Biochemist: What surface does the binder cover on this phage head closure protein from Planococcaceae? The target may be just one domain of the protein, and the minibinder has 94 residues.

Target: MYFDYANEFPHTAVVLHFVEGSEDELGNVQDGEWHTLHDAFACFIDTPSATEKYNAMQIKHQLDRYMYYAYGADIKPNTRIRFEGVEYEVETDAEDQGGMHEIMRVALKRVSQ

Starting binder: SELLARELKEKVKARVREDFGDKGKDFYIDVDVYDVPPPKGVPPEGTHYVMIKVEVKYGPHDFTIVIWVDANKPGFVDESVDRIMDKIKRYLSH

This is the structural model for those sequences.
Amino acid sequence: MYFDYANEFPHTAVVLHFVEGSEDELGNVQDGEWHTLHDAFACFIDTPSATEKYNAMQIKHQLDRYMYYAYGADIKPNTRIRFEGVEYEVETDAEDQGGMHEIMRVALKRVSQ
Amino acid sequence: SELLARELKEKVKARVREDFGDKGKDFYIDVDVYDVPPPKGVPPEGTHYVMIKVEVKYGPHDFTIVIWVDANKPGFVDESVDRIMDKIKRYLSH
Repeated sequence: MYFDYANEFPHTAVVLHFVEGSEDELGNVQDGEWHTLHDAFACFIDTPSATEKYNAMQIKHQLDRYMYYAYGADIKPNTRIRFEGVEYEVETDAEDQGGMHEIMRVALKRVSQ
Repeated sequence: SELLARELKEKVKARVREDFGDKGKDFYIDVDVYDVPPPKGVPPEGTHYVMIKVEVKYGPHDFTIVIWVDANKPGFVDESVDRIMDKIKRYLSH
């Protein structure tokens, strides 16, 4: 990407994806596990406005953060993001800003503690 | 950075009204500015890099523009506004 040489994102996050378990020889389904996909993923973790959070709650979606990142990274709804000691779930399919293949955005929901 | 974000927001709003005429009043524009480290490979001496985030809403369009710029470079405000306007126009045309 050479649109803007100063495009370094200010944050680093851990990206985890869930790997489903398999069935053992006794017929037991093994638990899946979270595996690290990126241990230092460049991104910008932002806080939505109070209005945006309220609007999301009206359609029964919890919106705690946005994550902005470079086009091309494989961020899907089965992904978790760990940032500053807090874990989030990716709530939405990635939104290609303007369809321009430059900046992506996903909505994040805090995992309950 | 609040003063810079406010200046950038007002200049982008003015350019939108200038370039889009009556429709320019229907744009939602918000600007935030964040201090960031210089890009990898750029010596840090004499630099003050910022990330400029611009939220744009117009009709069905709802997108975010992100650019990085050295705020110590003379003329950076006008250059940034030009880059933002170019991206707005391209994004609306896509």

Structural biologist: It covers hydrophobic target residues P10, F44, Y68 and I103, along with the loop from Q97 to M100. The target's acidic E8, D46, E52 and E102 also line the site. Every structure and outcome here is a computed prediction, with no experiment behind it.

Biochemist: Binder K40, in a loop, only grazes target E8. How does K40M affect recognition of the target?

Structural biologist: Predicted recognition suffers. The variant has no reliable placement on the target, so its contacts are unknown. Losing a positive charge near an acidic surface may be the cost.

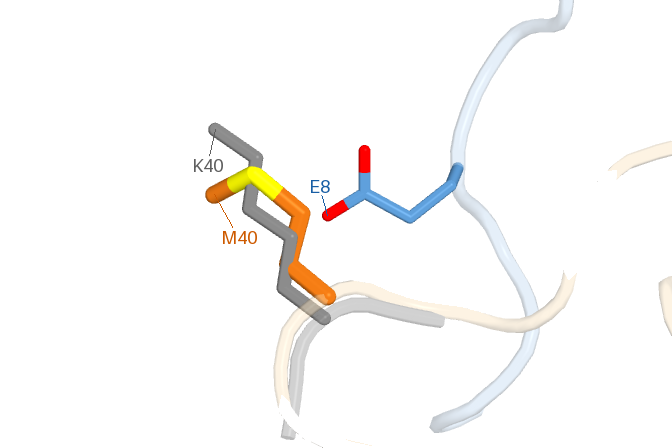
K40M near target E8, overlaid on the earlier pose, with the old side chain gray, the new one orange and target residues blue. Throughout, dashed lines are the polar contacts of just the one model drawn; some don't hold up in repeat predictions, and the text doesn't count them.

Biochemist: Binder F63 rests on target Q97 and G98. W68 lies against target A6, E8 and F9, hydrogen bonding to the E8 backbone. H94 contacts target G99 and M100, bonding to the G99 backbone. Are F63L, W68R and H94T together expected to increase affinity?

Structural biologist: No, a large decrease is expected. No dependable pose emerges, and I cannot divide the blame among the swaps.

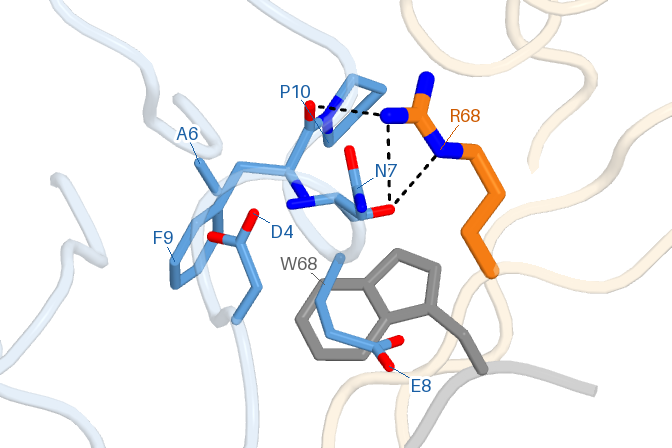
W68R beside target N7, E8, F9 and P10.

Biochemist: Binder P39 skims target Y5 and E8. K53 forms a salt bridge with target D46 and leans on target Y68, while K87 pairs with target E102. Should I expect P39I, K53R and K87G to leave binding intact, or change it?

Structural biologist: Expect a change, much for the worse, with no trustworthy pose. Glycine cannot form that salt bridge and may loosen the third helix, but its effect is not isolated.

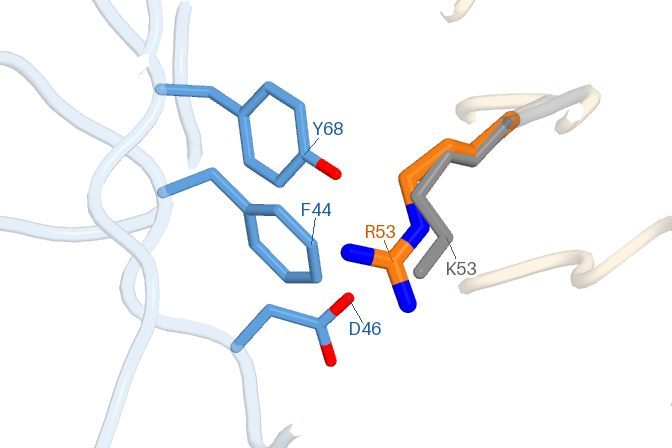
K53R overlaid on the earlier pose, near target F44, D46 and Y68.

Biochemist: What does W68R alone do to binding, replacing the third-strand tryptophan that lies on target A6, E8 and F9?

Structural biologist: It greatly strengthens predicted binding and is carried forward. The pose shifts: R68 hydrogen bonds to the backbone of target N7, makes a backbone hydrogen bond with E8 and rests on P10. Binder Y34 now reaches target D46 and T47, bonding to the T47 backbone. A flexible, positive side chain probably lets the binder settle better on this acidic surface.

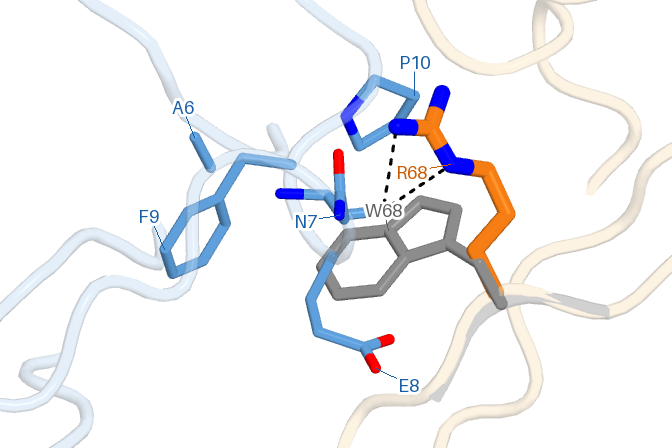
W68R near target N7, E8 and P10, with the old binder overlaid on the new pose.

Biochemist: Binder V66, in the third strand, now sits against target F44 and Y68. Would V66P bind less well than the best design so far?

Structural biologist: Yes, less well, by prediction. Proline keeps those contacts and adds target I103, but binder Y34 loses target T47, and K53 loses a salt bridge to target E52. Proline lacks a backbone NH and probably distorts the strand.

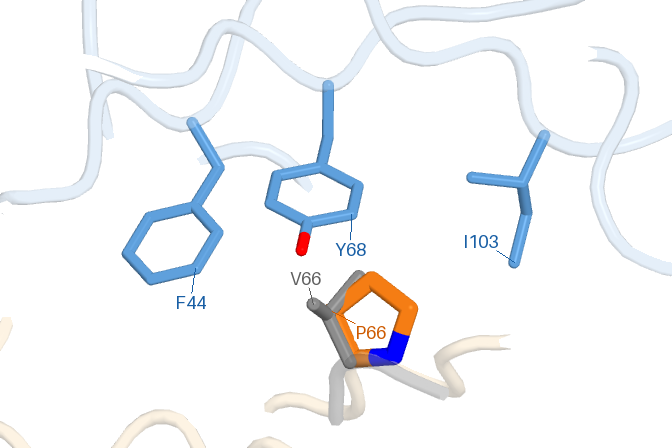
V66P with target F44, Y68 and I103.

Biochemist: Binder M51, in the second strand, covers target E8, P10 and F44. In the third helix, R90 touches target M100 and pairs with E102, while Y91 lies on target Q97, G98 and M100 and hydrogen bonds to E102. Up, down or flat: how do M51F, R90V and Y91L affect binding?

Structural biologist: Sharply down in the prediction, with no reliable pose. Valine and leucine cannot make those polar links to target E102, though any of the swaps could be responsible.

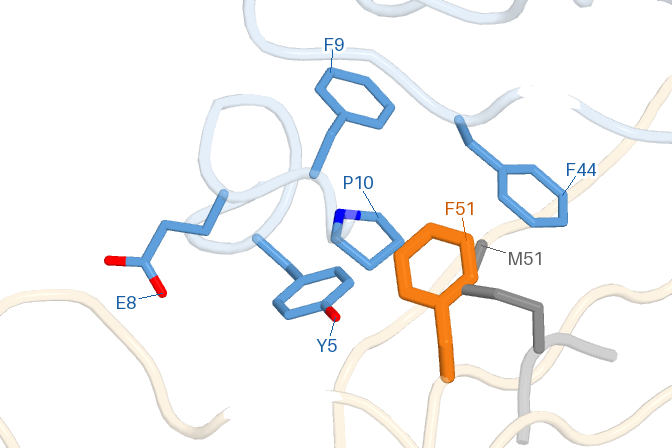
M51F near target E8, F9, P10 and F44.

Biochemist: In the binder's strands, V50 has no stable target contact, E55 sits near the likewise negative target E52, and I67 brushes target E8. Could you help me understand how V50I, E55S and I67F affect recognition?

Structural biologist: Predicted recognition improves, and all three are kept. I50 stays off the target, S55 and F67 only graze target E52 and E8 respectively, and binder F63 loses its packing on target Q97. Relief of charge repulsion is plausible, but the hydrophobic swaps may also help the fold.

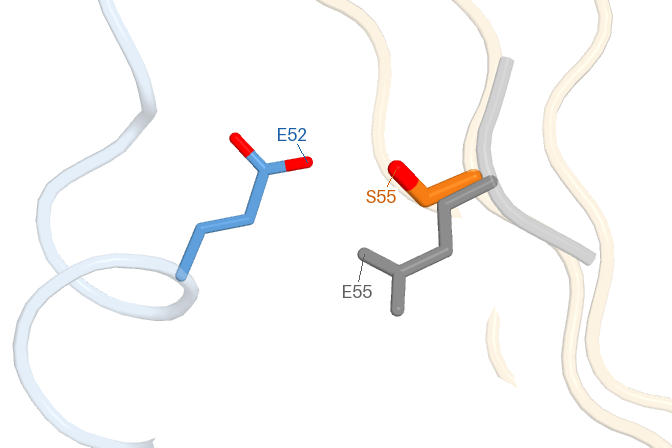
E55S beside target E52.

Biochemist: Binder M51 contacts target P10 and F44. T64 touches target Y68 and makes a backbone hydrogen bond to Q97, while H94 holds target G99 and M100. Are M51W, T64F and H94N expected to increase affinity?

Structural biologist: No, a large decrease is expected. W51 adds target E8 and F9, F64 adds target R105, and N94 bonds to the backbone of target G98 and G99. However, binder Y34 loses target T47. The bulky rings may disturb how the sheet sits.

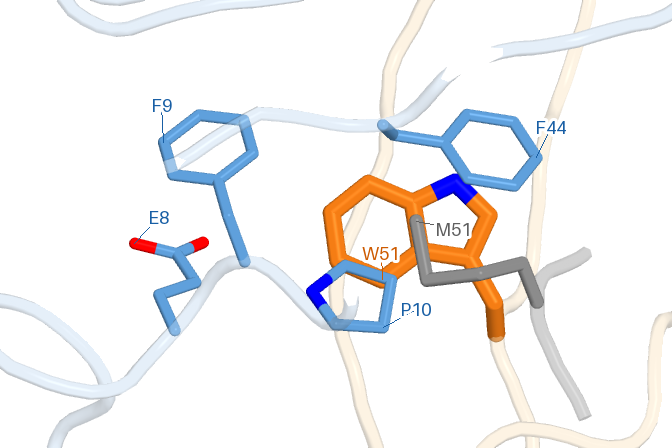
M51W with target E8, F9, P10 and F44.

Biochemist: Along the binder's third strand, T64 meets target Y68 and Q97, V66 meets target F44 and Y68, and F67 skims target E8. Should T64V, V66P and F67I leave binding intact, or change it?

Structural biologist: They change predicted binding, much for the worse. V64 and I67 retain the old contacts, while P66 trades target Y68 for I103. The links to target T47 and E52 vanish, as with V66P alone, so proline probably contributes.

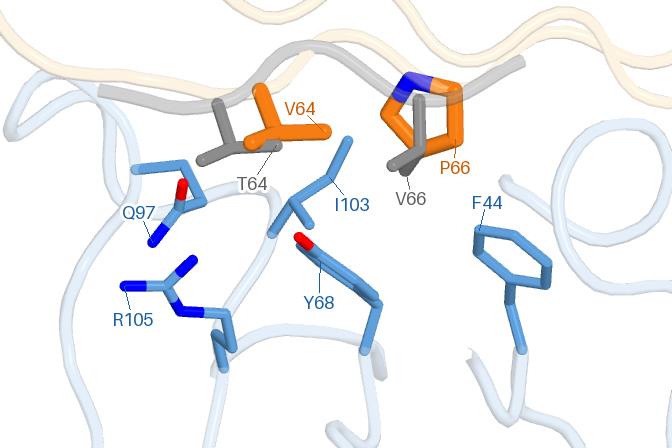
T64V and V66P near target F44, Y68, Q97 and I103.

Biochemist: Binder I65, in the same strand, makes no lasting contact with the target. What does I65F do to binding?

Structural biologist: It strengthens modelled binding and joins the best design so far. F65 only brushes target I103, so contacts hardly explain the gain. Better packing within the binder is one possibility.

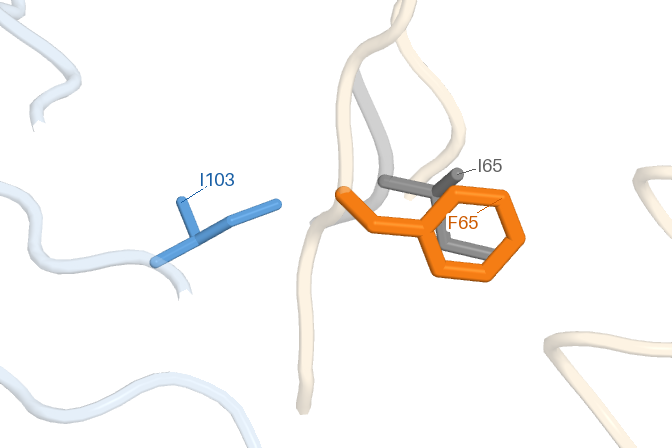
I65F beside target I103.

Biochemist: Binder T64 still rests on target Y68, with its backbone bonded to target Q97. Would T64Q bind less well than the best design so far?

Structural biologist: Yes, it is predicted to bind less well. Glutamine keeps the backbone bond and adds a hydrogen bond to target R105, but leaves target Y68. Binder Y34 also loses its bond to target T47. The new polar contact apparently does not repay those losses.

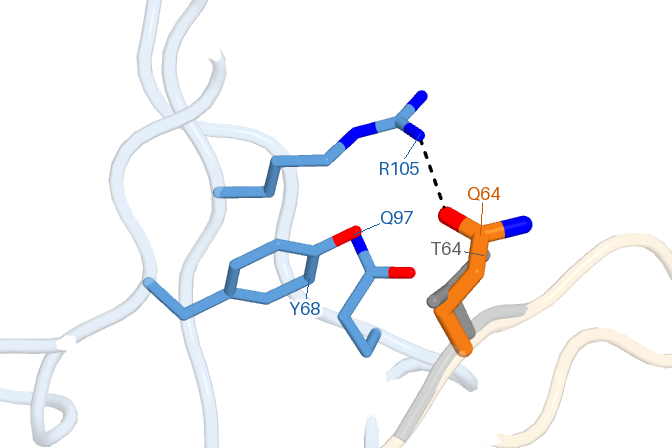
T64Q with target Y68, Q97 and R105.

Biochemist: Up, down or flat: how does V66Y affect binding, given that the valine lies on target F44 and Y68?

Structural biologist: Far down, as computed. Tyrosine additionally reaches target E8, F9 and I103, yet binder Y34 loses its bond to target T47, and K53 its bridge to target E52. The ring is probably too large for the sheet to sit as before.

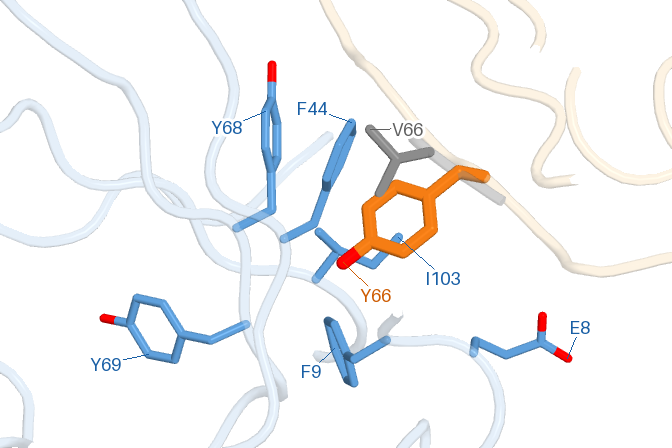
V66Y among target E8, F9, F44, Y68 and I103.

Biochemist: Binder loop residue V36 touches target P10, M51 covers target P10 and F44, and H94 holds target G99 and M100. What is the effect of V36S, M51I and H94W on recognition?

Structural biologist: Recognition is predicted to suffer. I51 keeps methionine's partners, but S36 scarcely reaches target P10 and W94 has no stable contact. Losing those holds may explain it, though no swap is isolated.

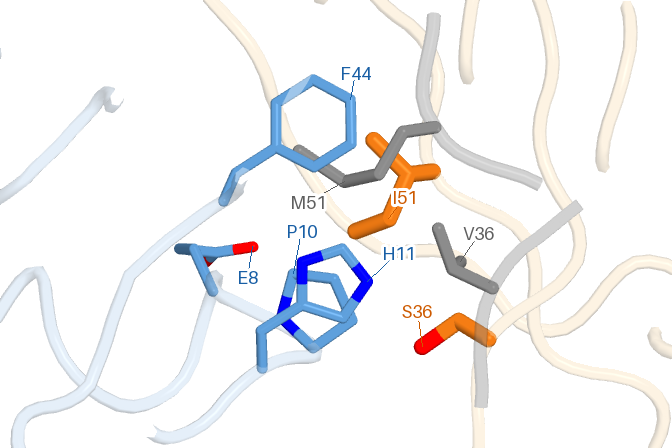
M51I and V36S near target E8, P10, H11 and F44.

Biochemist: Is T64L, replacing the threonine that meets target Y68 and Q97, expected to increase affinity?

Structural biologist: No, a large decrease is expected. Leucine keeps both contacts, but binder K53 loses target E52 and Y68, and Y34 bonds to target D46 in place of T47. Together with T64Q, this suggests that longer side chains fit poorly here.

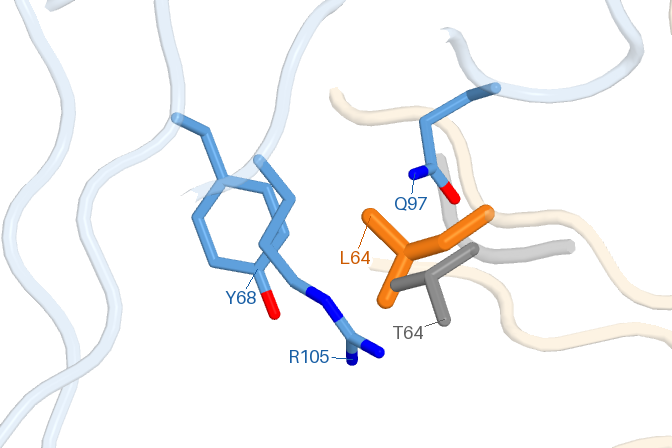
T64L with target Y68, Q97 and R105.

Biochemist: Binder V66 sits on target F44 and Y68, R68 engages target N7 and P10, and H94 meets target G99 and M100. Should I expect V66Y, R68W and H94Y to leave binding intact, or change it?

Structural biologist: Expect it to become much worse. Y94 keeps histidine's contacts, Y66 adds target E8 and I103, and W68 lies on target Y5, E8 and P10 without the N7 bond. The pose shifts, and binder M51 leaves target P10. This fits the earlier single swaps, which favor valine at binder position 66 and arginine at 68.

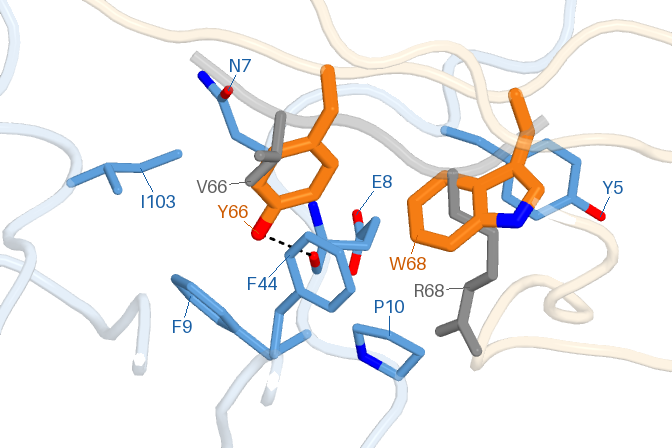
V66Y and R68W near target Y5, N7, E8, P10 and F44.

Biochemist: In the binder's third helix, R83 has no regular target partner, R90 touches target M100 and pairs with E102, and Y91 covers target Q97, G98 and M100. Is binding up, down or flat with R83K, R90E and Y91F?

Structural biologist: Down, by prediction. K83 remains off the target and F91 keeps the packing. E90 still touches target M100 but puts a negative charge beside E102. That reversal is the likeliest cause, although it is not tested alone.

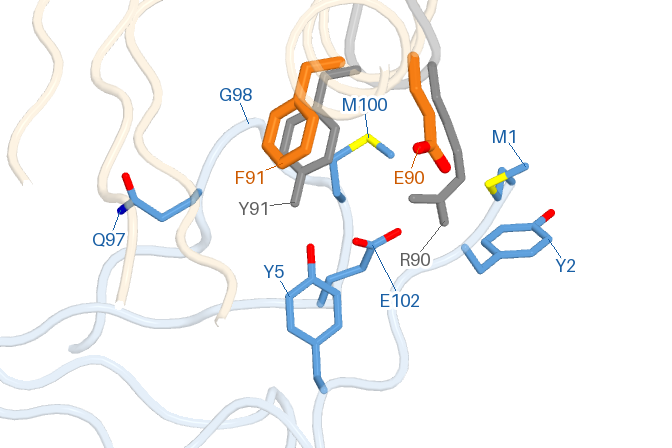
Y91F and R90E near target Q97, G98, M100 and E102.

Biochemist: Binder K53, in the second strand, bridges target D46 and E52 and leans on target Y68. Would K53E bind less well than the best design so far?

Structural biologist: Yes, less well, as modelled. Glutamate stays against target Y68 and hydrogen bonds to it, but loses the salt bridges and sits close to target D46. This acidic patch appears to prefer a positive partner.

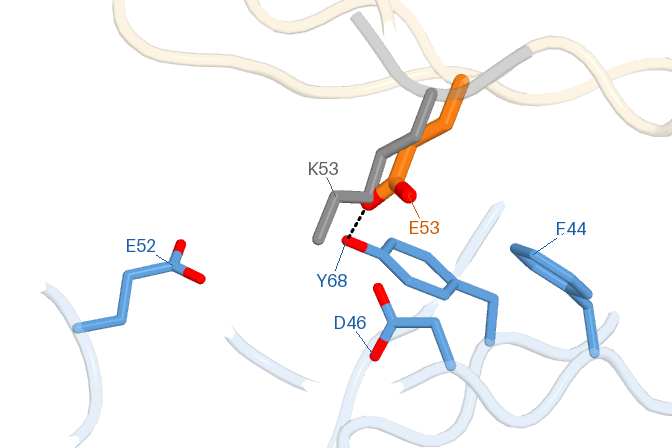
K53E with target F44, D46, E52 and Y68.

Biochemist: Binder F63, in the third strand, now only skims target Q97 and G98. What does F63L do to binding?

Structural biologist: It greatly weakens predicted binding. Leucine grazes the same residues and target M100, but binder T64 loses its backbone bond to target Q97, and Y91 its packing there. The phenylalanine ring may hold these neighbors in position.

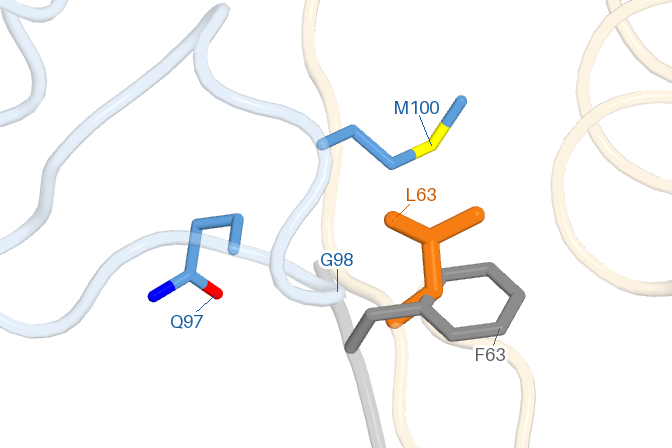
F63L near target Q97, G98 and M100.

Biochemist: Which design is best overall?

Structural biologist: The one carrying V50I, E55S, I65F, I67F and W68R. It is predicted to bind far better than the start, and its interface is modelled with confidence.

Final binder: SELLARELKEKVKARVREDFGDKGKDFYIDVDVYDVPPPKGVPPEGTHYIMIKVSVKYGPHDFTFVFRVDANKPGFVDESVDRIMDKIKRYLSH

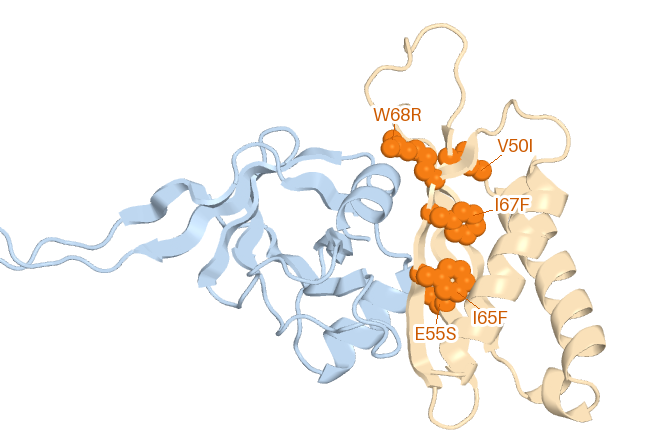
The final complex, with the target pale blue, the binder pale orange and side chains that differ from the start as orange spheres.

Biochemist: So what does this target want from a binder?

Structural biologist: The predictions favor modestly sized side chains on its hydrophobic patch: binder V36 and M51 on target P10, M51 and V66 on target F44, and T64 and V66 on target Y68. They favor positive partners for its acids, with binder K53 facing target D46 and E52, and R90 facing target E102. A neutral residue at binder position 55 may help too.

Hydrogen bonds appear to set the pose, linking binder R68 to target N7, Y34 to target T47, T64 to target Q97 and H94 to target G99. Binder Y91 covers that last loop, and phenylalanines at binder positions 63 and 65 are favored despite little direct contact.

The predictions argue against longer side chains at binder position 64, proline or tyrosine at 66, tryptophan at 68, methionine in place of K40, and acids facing the target's acids. They favor preserving the whole arrangement over adding contacts at a single position.